Substitutions in a minibinder against a Kineococcus diphosphokinase

The target is 2-amino-4-hydroxy-6-hydroxymethyldihydropteridine diphosphokinase from Kineococcus.

Target sequence: MRGVLALGANTGDRAANLHAALAALDALDGLDVEAVSSFVETAPVGAVPDQPDFLNAVALVRTTLDPHALLRACHAVEAAVGLDRASKVPDGPRPIDVDVVTLGDVVLDEDGLVLPHPRARERAFVLGPWLELDPDAELPGPRGGRVADLLARVAP

Starting binder sequence: SAEARERRRLIAKNLRTSMFILGFIEEMMKSKGATEEIRRTFAELSARYEEKKAAFAASGGEVEKDIKLLPEARALLAEVRKLQARVQ

In silico complex, binder last:
């Protein structure tokens, strides 16, 4: 089954953290990273001034993992990269976020997992890199649509 | 065959993992600097990666070529992981 993952880093060596996460994901049994977008720099969302910009990327994956197993794999990669490369401050910022955007056409709304990712349709830093990898990309579900159309609405 | 398809999958996976780790090493060299020896080893392994990537594409799934490529892709990954440990 094909899936779409979104990666983001805004602390430490952001590009190194993205590469470490991709290596860790691709090394897992039942998960192959088939394509990765360009790394794009985006401004932080929110009111806090002087935060470093994020580096964002999208990965197309092939997996035999079910939705909850894929989420656990993403969390394990976040923890592994965070443990190896993060500050030692408890509850501090993590050097990497790995989100599940889609897994095939699965539509799920369960405790701890919503697929497709509920905010992907609003995020140019997800939609743009996804479109780079797949010009015909579609976000499934009732709030979905062609990624090109969704991107045009949020990044005119 | 199933064996040939699995062999191609394993070659591709070893090359992709090598690619991601080489990207990590490159970023670490930019941020922390690197000795001439580390830079030279990185350049050599990057060239081997590109050579094996091209050979994999050119093989087109030909069994004899892929039988030779799998151990070469594994050996490349092993050397890339050694260099990774030196820059972490």
């Amino acid at each position: 089954m094909r899936g779409v993952l979104a990666l983001g880093a805004n602390t430490g060596d952001r590009a190194a953290n993205l590469h470490a996460a991709l290596a860790a994901l691709d090394a897992l049994d039942g998960l192959d990273v088939e394509a990765v977008s360009s790394f794009v720099e985006t401004a932080p969302v929110g009111a806090v001034p002087d935060q470093p910009d994020f580096l964002n990327a999208v990965a197309l994956v092939r997996t035999t993992l079910d939705p909850h197993a894929l989420l656990r794999a993403c969390h394990a990669v976040e923890a592994a990269v965070g443990l190896d490369r993060a500050s030692k401050v408890p509850d501090g910022p993590r050097p990497i976020d790995v989100d599940v955007v889609t897994l095939g056409d699965v539509v799920l709304d369960e405790d701890g997992l919503v697929l497709p990712h509920p905010r992907a349709r609003e995020r140019a830093f997800v939609l743009g890199p996804w479109l780079e990898l797949d010009p015909d990309a579609e976000l499934p579900g009732p709030r979905g649509g062609r990624v090109a159309d969704l991107l045009a609405r949020v990044a005119p | 065959s199933a064996e040939a398809r699995e062999r191609r999958r394993l070659i591709a996976k070893n090359l992709r993992t090598s690619m991601f780790i080489l990207g990590f090493i490159e970023e670490m060299m930019k941020s922390k600097g690197a000795t001439e020896e580390i830079r030279r080893t990185f350049a050599e392994l990057s060239a081997r990666y590109e050579e094996k990537k091209a050979a994999f594409a050119a093989s087109g799934g030909e069994v004899e070529k892929d039988i030779k490529l799998l151990p070469e892709a594994r050996a490349l990954l092993a050397e890339v992981r050694k260099l990774q440990a030196r820059v972490q």

All structures and binding outcomes here are computer predictions, not measurements.

What do F20L, M28Y and S31Q do to the starting binder, the first template? In its first helix, Phe20 lies against target Leu22, Ala23, Asp26, Val33 and Val36, Met28 touches target Arg85, and Ser31 hydrogen-bonds to target Asp13. The mutant is predicted to impair binding, so the template stays. No reliable pose emerges; leucine may underfill the largely nonpolar patch, though any of the substitutions could be responsible.

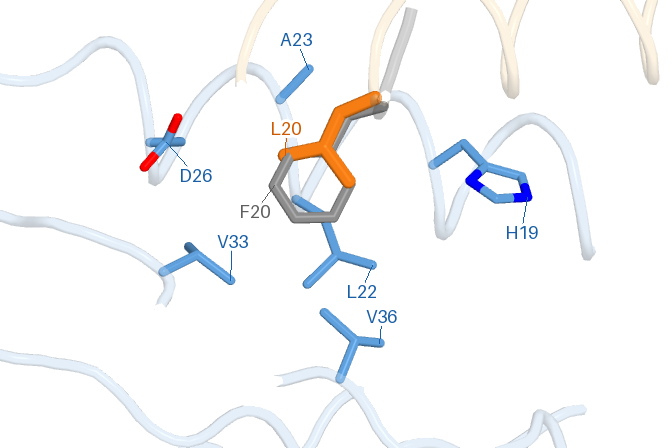
F20L beside target Leu22, Val33 and Val36, with the old side chain gray, the new one orange and target residues blue. Dashes in these pictures mark polar contacts in a single prediction; some don't hold up in repeat predictions, and the text doesn't count them.

How do R9M, E27D and S31Y fare? Binder Arg9 forms a salt bridge with target Asp32, while Glu27 touches target Ala15 and Ala16 near target Asp13, the partner of Ser31. Binding is predicted to be impaired. The new contacts are uncertain, but losing Arg9's charge may contribute.

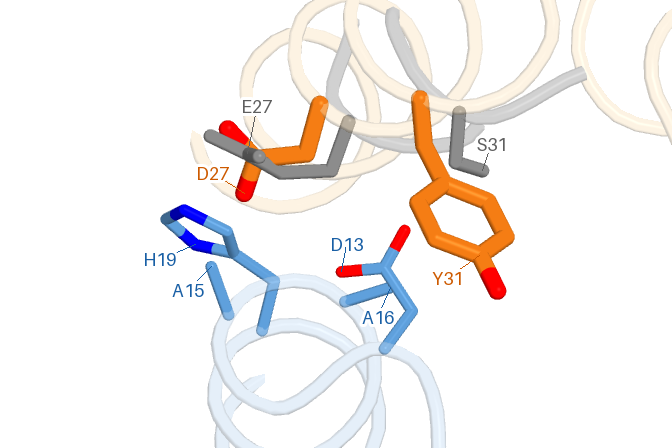
E27D and S31Y near target Asp13, Ala15 and Ala16.

What follows from K13Q, G23K and E27D? Binder Lys13 pairs with target Asp32 and hydrogen-bonds to the target backbone at Asp26, Leu28 and Leu31. Gly23 grazes target His19, and Glu27 meets target Ala15 and Ala16. This set is predicted to impair binding and yields no dependable pose. Neutral glutamine may be a poor stand-in for lysine among so many oxygen atoms.

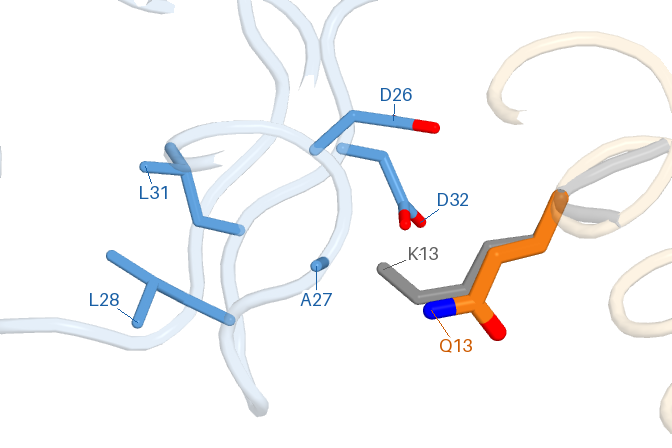
K13Q overlaid on the template's pose, with target Asp26, Leu28, Leu31 and Asp32.

What about N14S, G23K and T41I? Binder Gly23 grazes target His19, while Asn14 and the second helix's Thr41 make no lasting target contact. The mutant is predicted to improve binding greatly and becomes the template. Lys23 now rests against target His19, whereas Ser14 and Ile41 stay out of steady contact. Lysine's long chain plausibly adds packing, but its effect is not isolated, and it also appeared in the previous mutant.

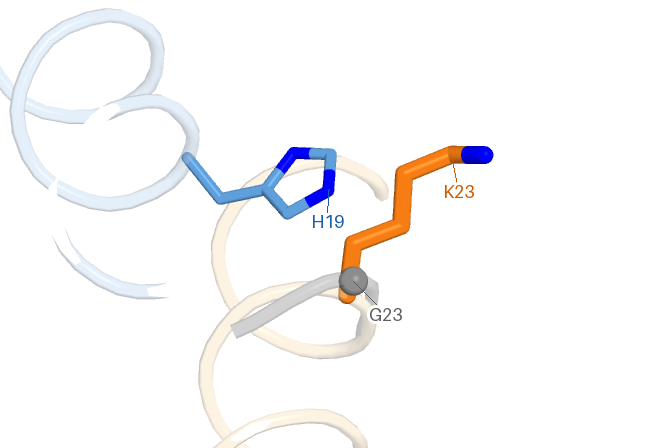
G23K beside target His19.

What happens with K23Y alone, replacing the binder lysine that lies against target His19? A large impairment of binding is predicted. With no trustworthy pose, one can only infer that a rigid ring fits here less well than a flexible, positive chain.

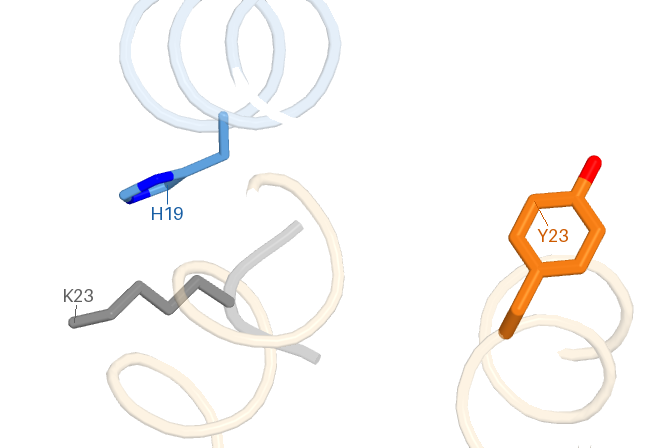
K23Y overlaid on the template's pose, with target His19.

How does the template respond to R9M, R16F and M28S? Binder Arg9 pairs with target Asp32, and Met28 now touches target Ala16. Arg16 forms salt bridges with target Asp26 and Asp32 and hydrogen-bonds to the backbone of target Val33. The substitutions are predicted to impair binding severely. The pose is unresolved, but removing two positive charges facing an acidic patch is a likely cause.

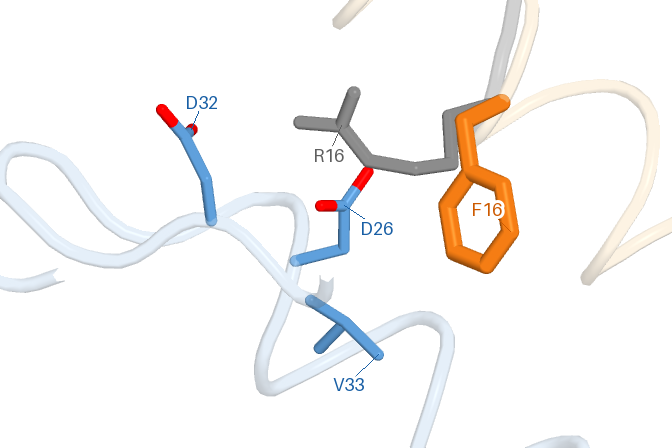
R16F overlaid on the template's pose, with target Asp26, Asp32 and Val33.

What is the effect of R16K, I21R and F24T? Binder Arg16 bridges target Asp26 and Asp32, Ile21 brushes target Ala23, and Phe24 covers target Ala16 and Ala20. Predicted binding is greatly impaired, with no settled pose. Lysine keeps the charge at position 16 but may miss arginine's spread of hydrogen bonds, and the other substitutions could also matter.

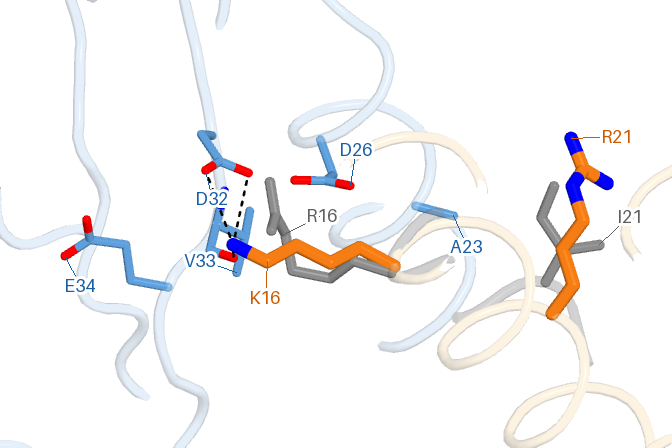
R16K and I21R near target Ala23, Asp26 and Asp32.

Where do R16E, F20T and E27H lead? Binder Arg16 holds those same two aspartates, Phe20 fills the patch around target Leu22 and Val33, and Glu27 sits by target Ala15 and Ala16. The mutant is predicted to impair binding sharply and cannot be placed reliably. Glutamate probably repels the aspartates, and threonine offers much less nonpolar surface than phenylalanine.

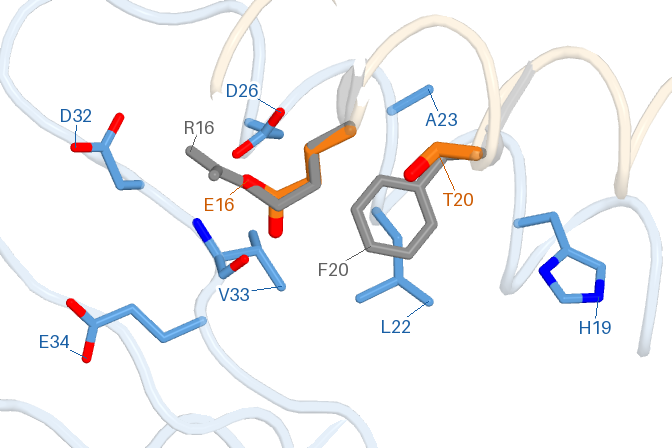
F20T and R16E overlaid on the template's pose, with target Leu22, Asp26, Asp32 and Val33.

What does R16S do by itself, given binder Arg16's bonds to target Asp26, Asp32 and Val33? It is predicted to impair binding greatly. Although no clear pose results, this isolates position 16: serine is presumably too short, and lacks the charge, to keep that network.

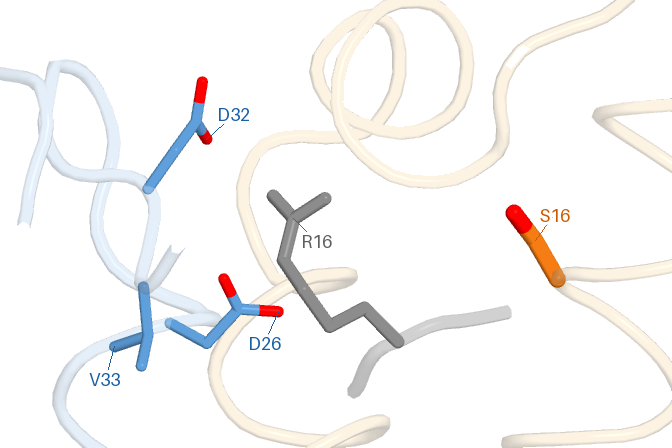
R16S overlaid on the template's pose, with target Asp26, Asp32 and Val33.

What comes of S14L, T17I and A73V? Binder Thr17 hydrogen-bonds to target Asp26 through both side chain and backbone; Ser14 and the third helix's Ala73 have no stable target contact. Binding is predicted to be heavily impaired. The new contacts are unknown, but the lost threonine hydroxyl is a reasonable suspect.

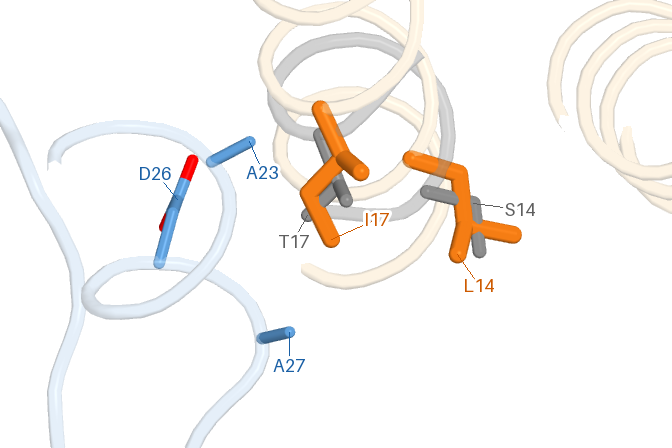
T17I and S14L near target Ala23, Asp26 and Ala27.

How does K23H fare, at the binder position touching target His19? The substitution is predicted to impair binding greatly, leaving the pose uncertain. Like tyrosine, histidine is a mostly neutral ring, which suggests that lysine's flexibility or charge matters in this template.

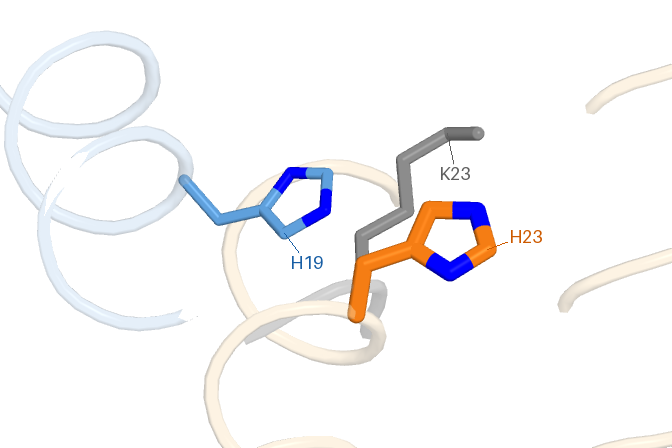
K23H beside target His19.

What do I21L, F24V and E27K bring? Binder Ile21 skims target Ala23, Phe24 covers target Ala16 and Ala20, and Glu27 lies near the like-charged target Asp13. The prediction is a large impairment of binding. Reversing the charge at 27 looks attractive on paper, and without a reliable pose the contacts do not explain the result.

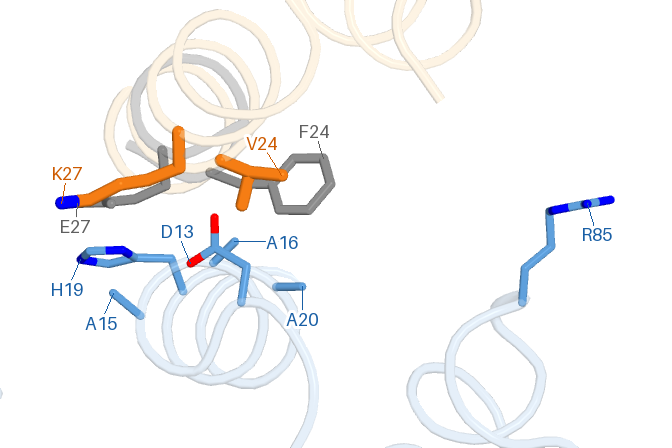
F24V and E27K near target Asp13, Ala16 and Ala20.

What about R9L alone, where binder Arg9 forms a salt bridge with target Asp32? Predicted binding is strongly impaired. No firm pose is available, but leucine cannot pair with a carboxylate, so the charge probably helps this template.

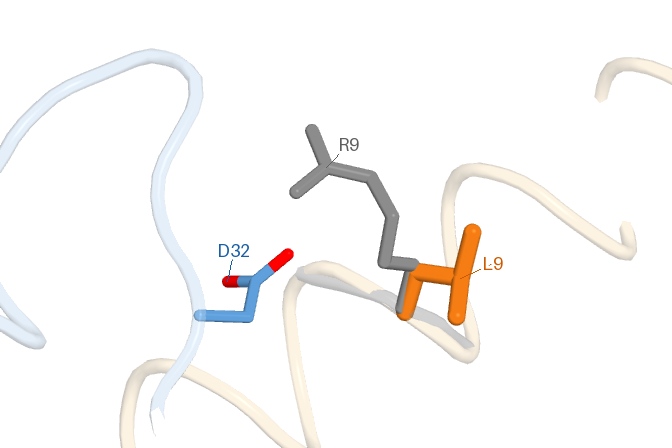
R9L beside target Asp32.

What does F24A do, where the binder's ring covers target Ala16 and Ala20? It is predicted to improve binding greatly, and this mutant becomes the template. Ala24 sits against target His19 and Ala20, while binder Met28 loses its contact with target Ala16. A small, helix-favoring residue may let the two helices settle together more comfortably.

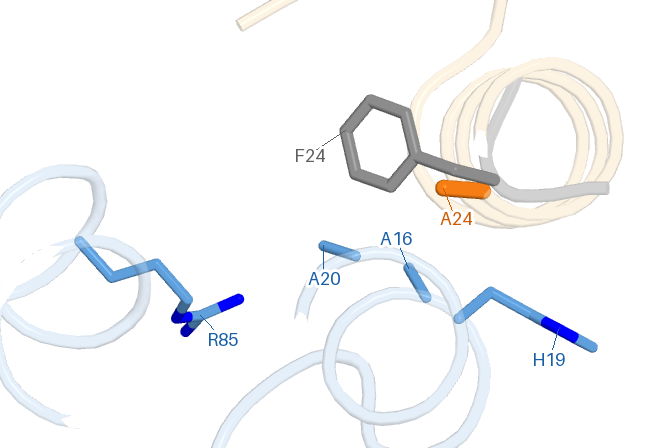
F24A near target Ala16, His19 and Ala20.

How do A24F, E27H and K82R affect this template? Binder Ala24 touches target His19 and Ala20, Glu27 touches target Ala15 and Ala16 near Asp13, and Lys82 in the third helix has no steady target partner. Together they are predicted to impair binding greatly. The pose is uncertain; restoring the ring may undo the gain from alanine.

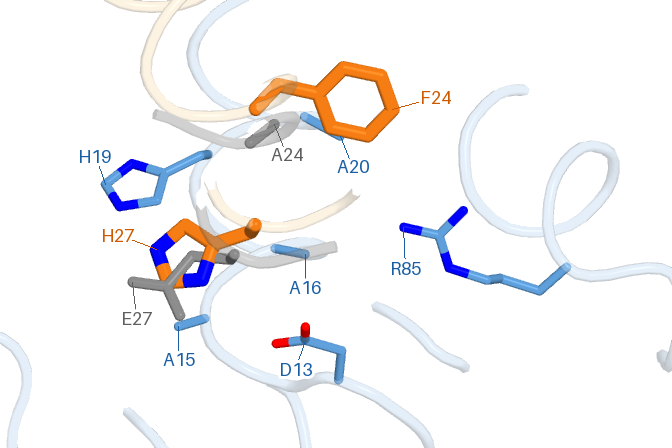
E27H and A24F near target Asp13, His19 and Arg85.

What if A24F and E27H come with E51A? Binder Ala24 and Glu27 face the target helix from Ala15 to Ala20, while Glu51, in the binder's second helix, makes no lasting target contact. Binding is again predicted to be greatly impaired, with no dependable pose. The shared pair may contribute, but is not tested alone.

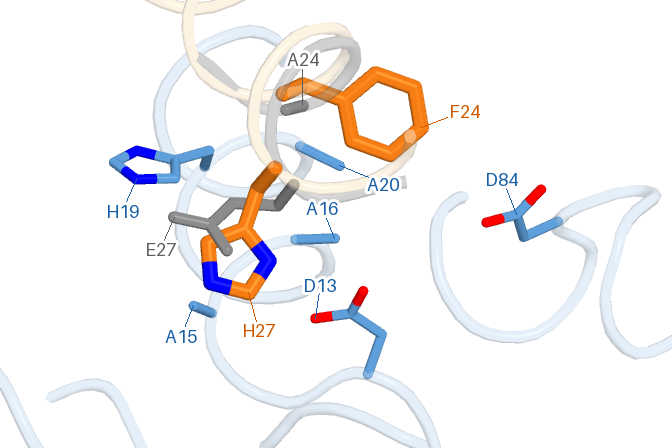
E27H and A24F near target Asp13, Ala20 and Asp84.

What if A24F and E27H come with I67V? Binder Ala24 and Glu27 meet that same target helix, and Ile67 in the third helix has no steady target contact. A large impairment of binding is predicted. Phe24 lies against target Ala16, His19 and Ala20, His27 touches target Ala15 and Ala16, and Val67 gains no partner. Histidine removes a like-charge pairing with target Asp13, but that apparently is not enough.

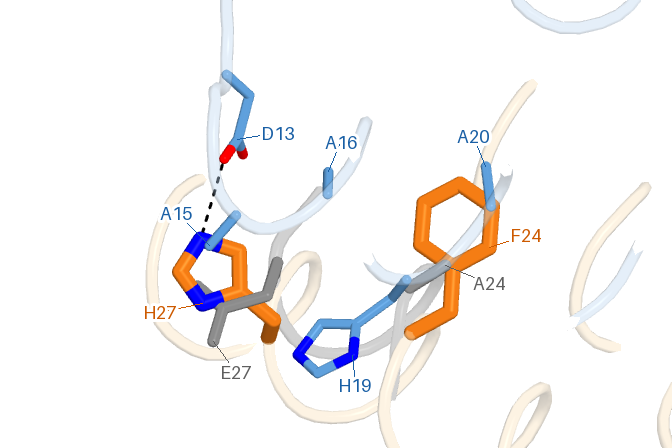
E27H and A24F near target Ala15, Ala16, His19 and Ala20.

What if A24F and E27H come with P71E? Binder Ala24 and Glu27 start from the same contacts, and Pro71 in the third helix has no steady target partner. This mutant is predicted to improve binding and becomes the template. His27 hydrogen-bonds to target Asp13 and nestles against target Ala15, Ala16 and His19, while Phe24 reaches target Ala16, His19, Ala20 and Arg85. Binder Arg16 and Thr17 gain packing against target Asp32 and Ala27, respectively, but Arg9 loses its salt bridge and Lys23 its contact with target His19. Glu71 makes no steady target contact, yet the same pair fared badly with other companions, so replacing proline may act indirectly, perhaps by adjusting the binder's helices.

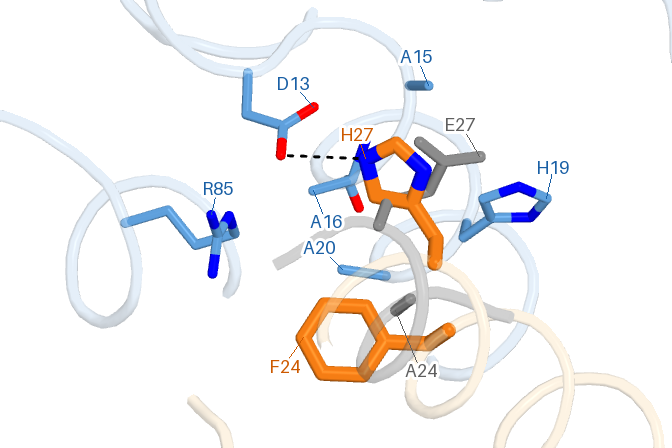
E27H and A24F near target Asp13, Ala16, His19 and Arg85.

This last template is the best design overall. It carries N14S, G23K, E27H, T41I and P71E, has a confidently modelled interface, and is predicted to bind far better than the start.

Final binder sequence: SAEARERRRLIAKSLRTSMFILKFIEHMMKSKGATEEIRRIFAELSARYEEKKAAFAASGGEVEKDIKLLEEARALLAEVRKLQARVQ

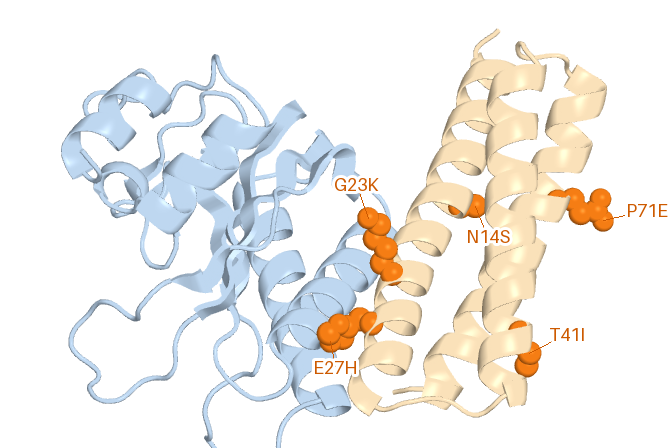
The final complex, with the target pale blue, the binder pale orange and side chains that differ from the start as orange spheres.

The predictions favor an interface carried by the binder's first helix. Positive Lys13 and Arg16 engage the target's acidic patch at Asp26 and Asp32 and the nearby backbone, Thr17 offers a hydroxyl to target Asp26, and aromatic Phe20 covers the nonpolar patch around target Leu22, Val33 and Val36. Of these, only Arg16 is tested alone. Single substitutions also favor binder Arg9 over leucine and Lys23 over rings, although their contacts fade in the final model.

Further along, the predictions favor either a small Ala24 with Glu27, or Phe24 with His27 when Glu71 accompanies them, where His27 and Ser31 both hydrogen-bond to target Asp13. They argue against removing positive charge opposite the acidic patch, placing tyrosine or histidine at binder position 23, and assuming that a pair of interface residues behaves the same in every background.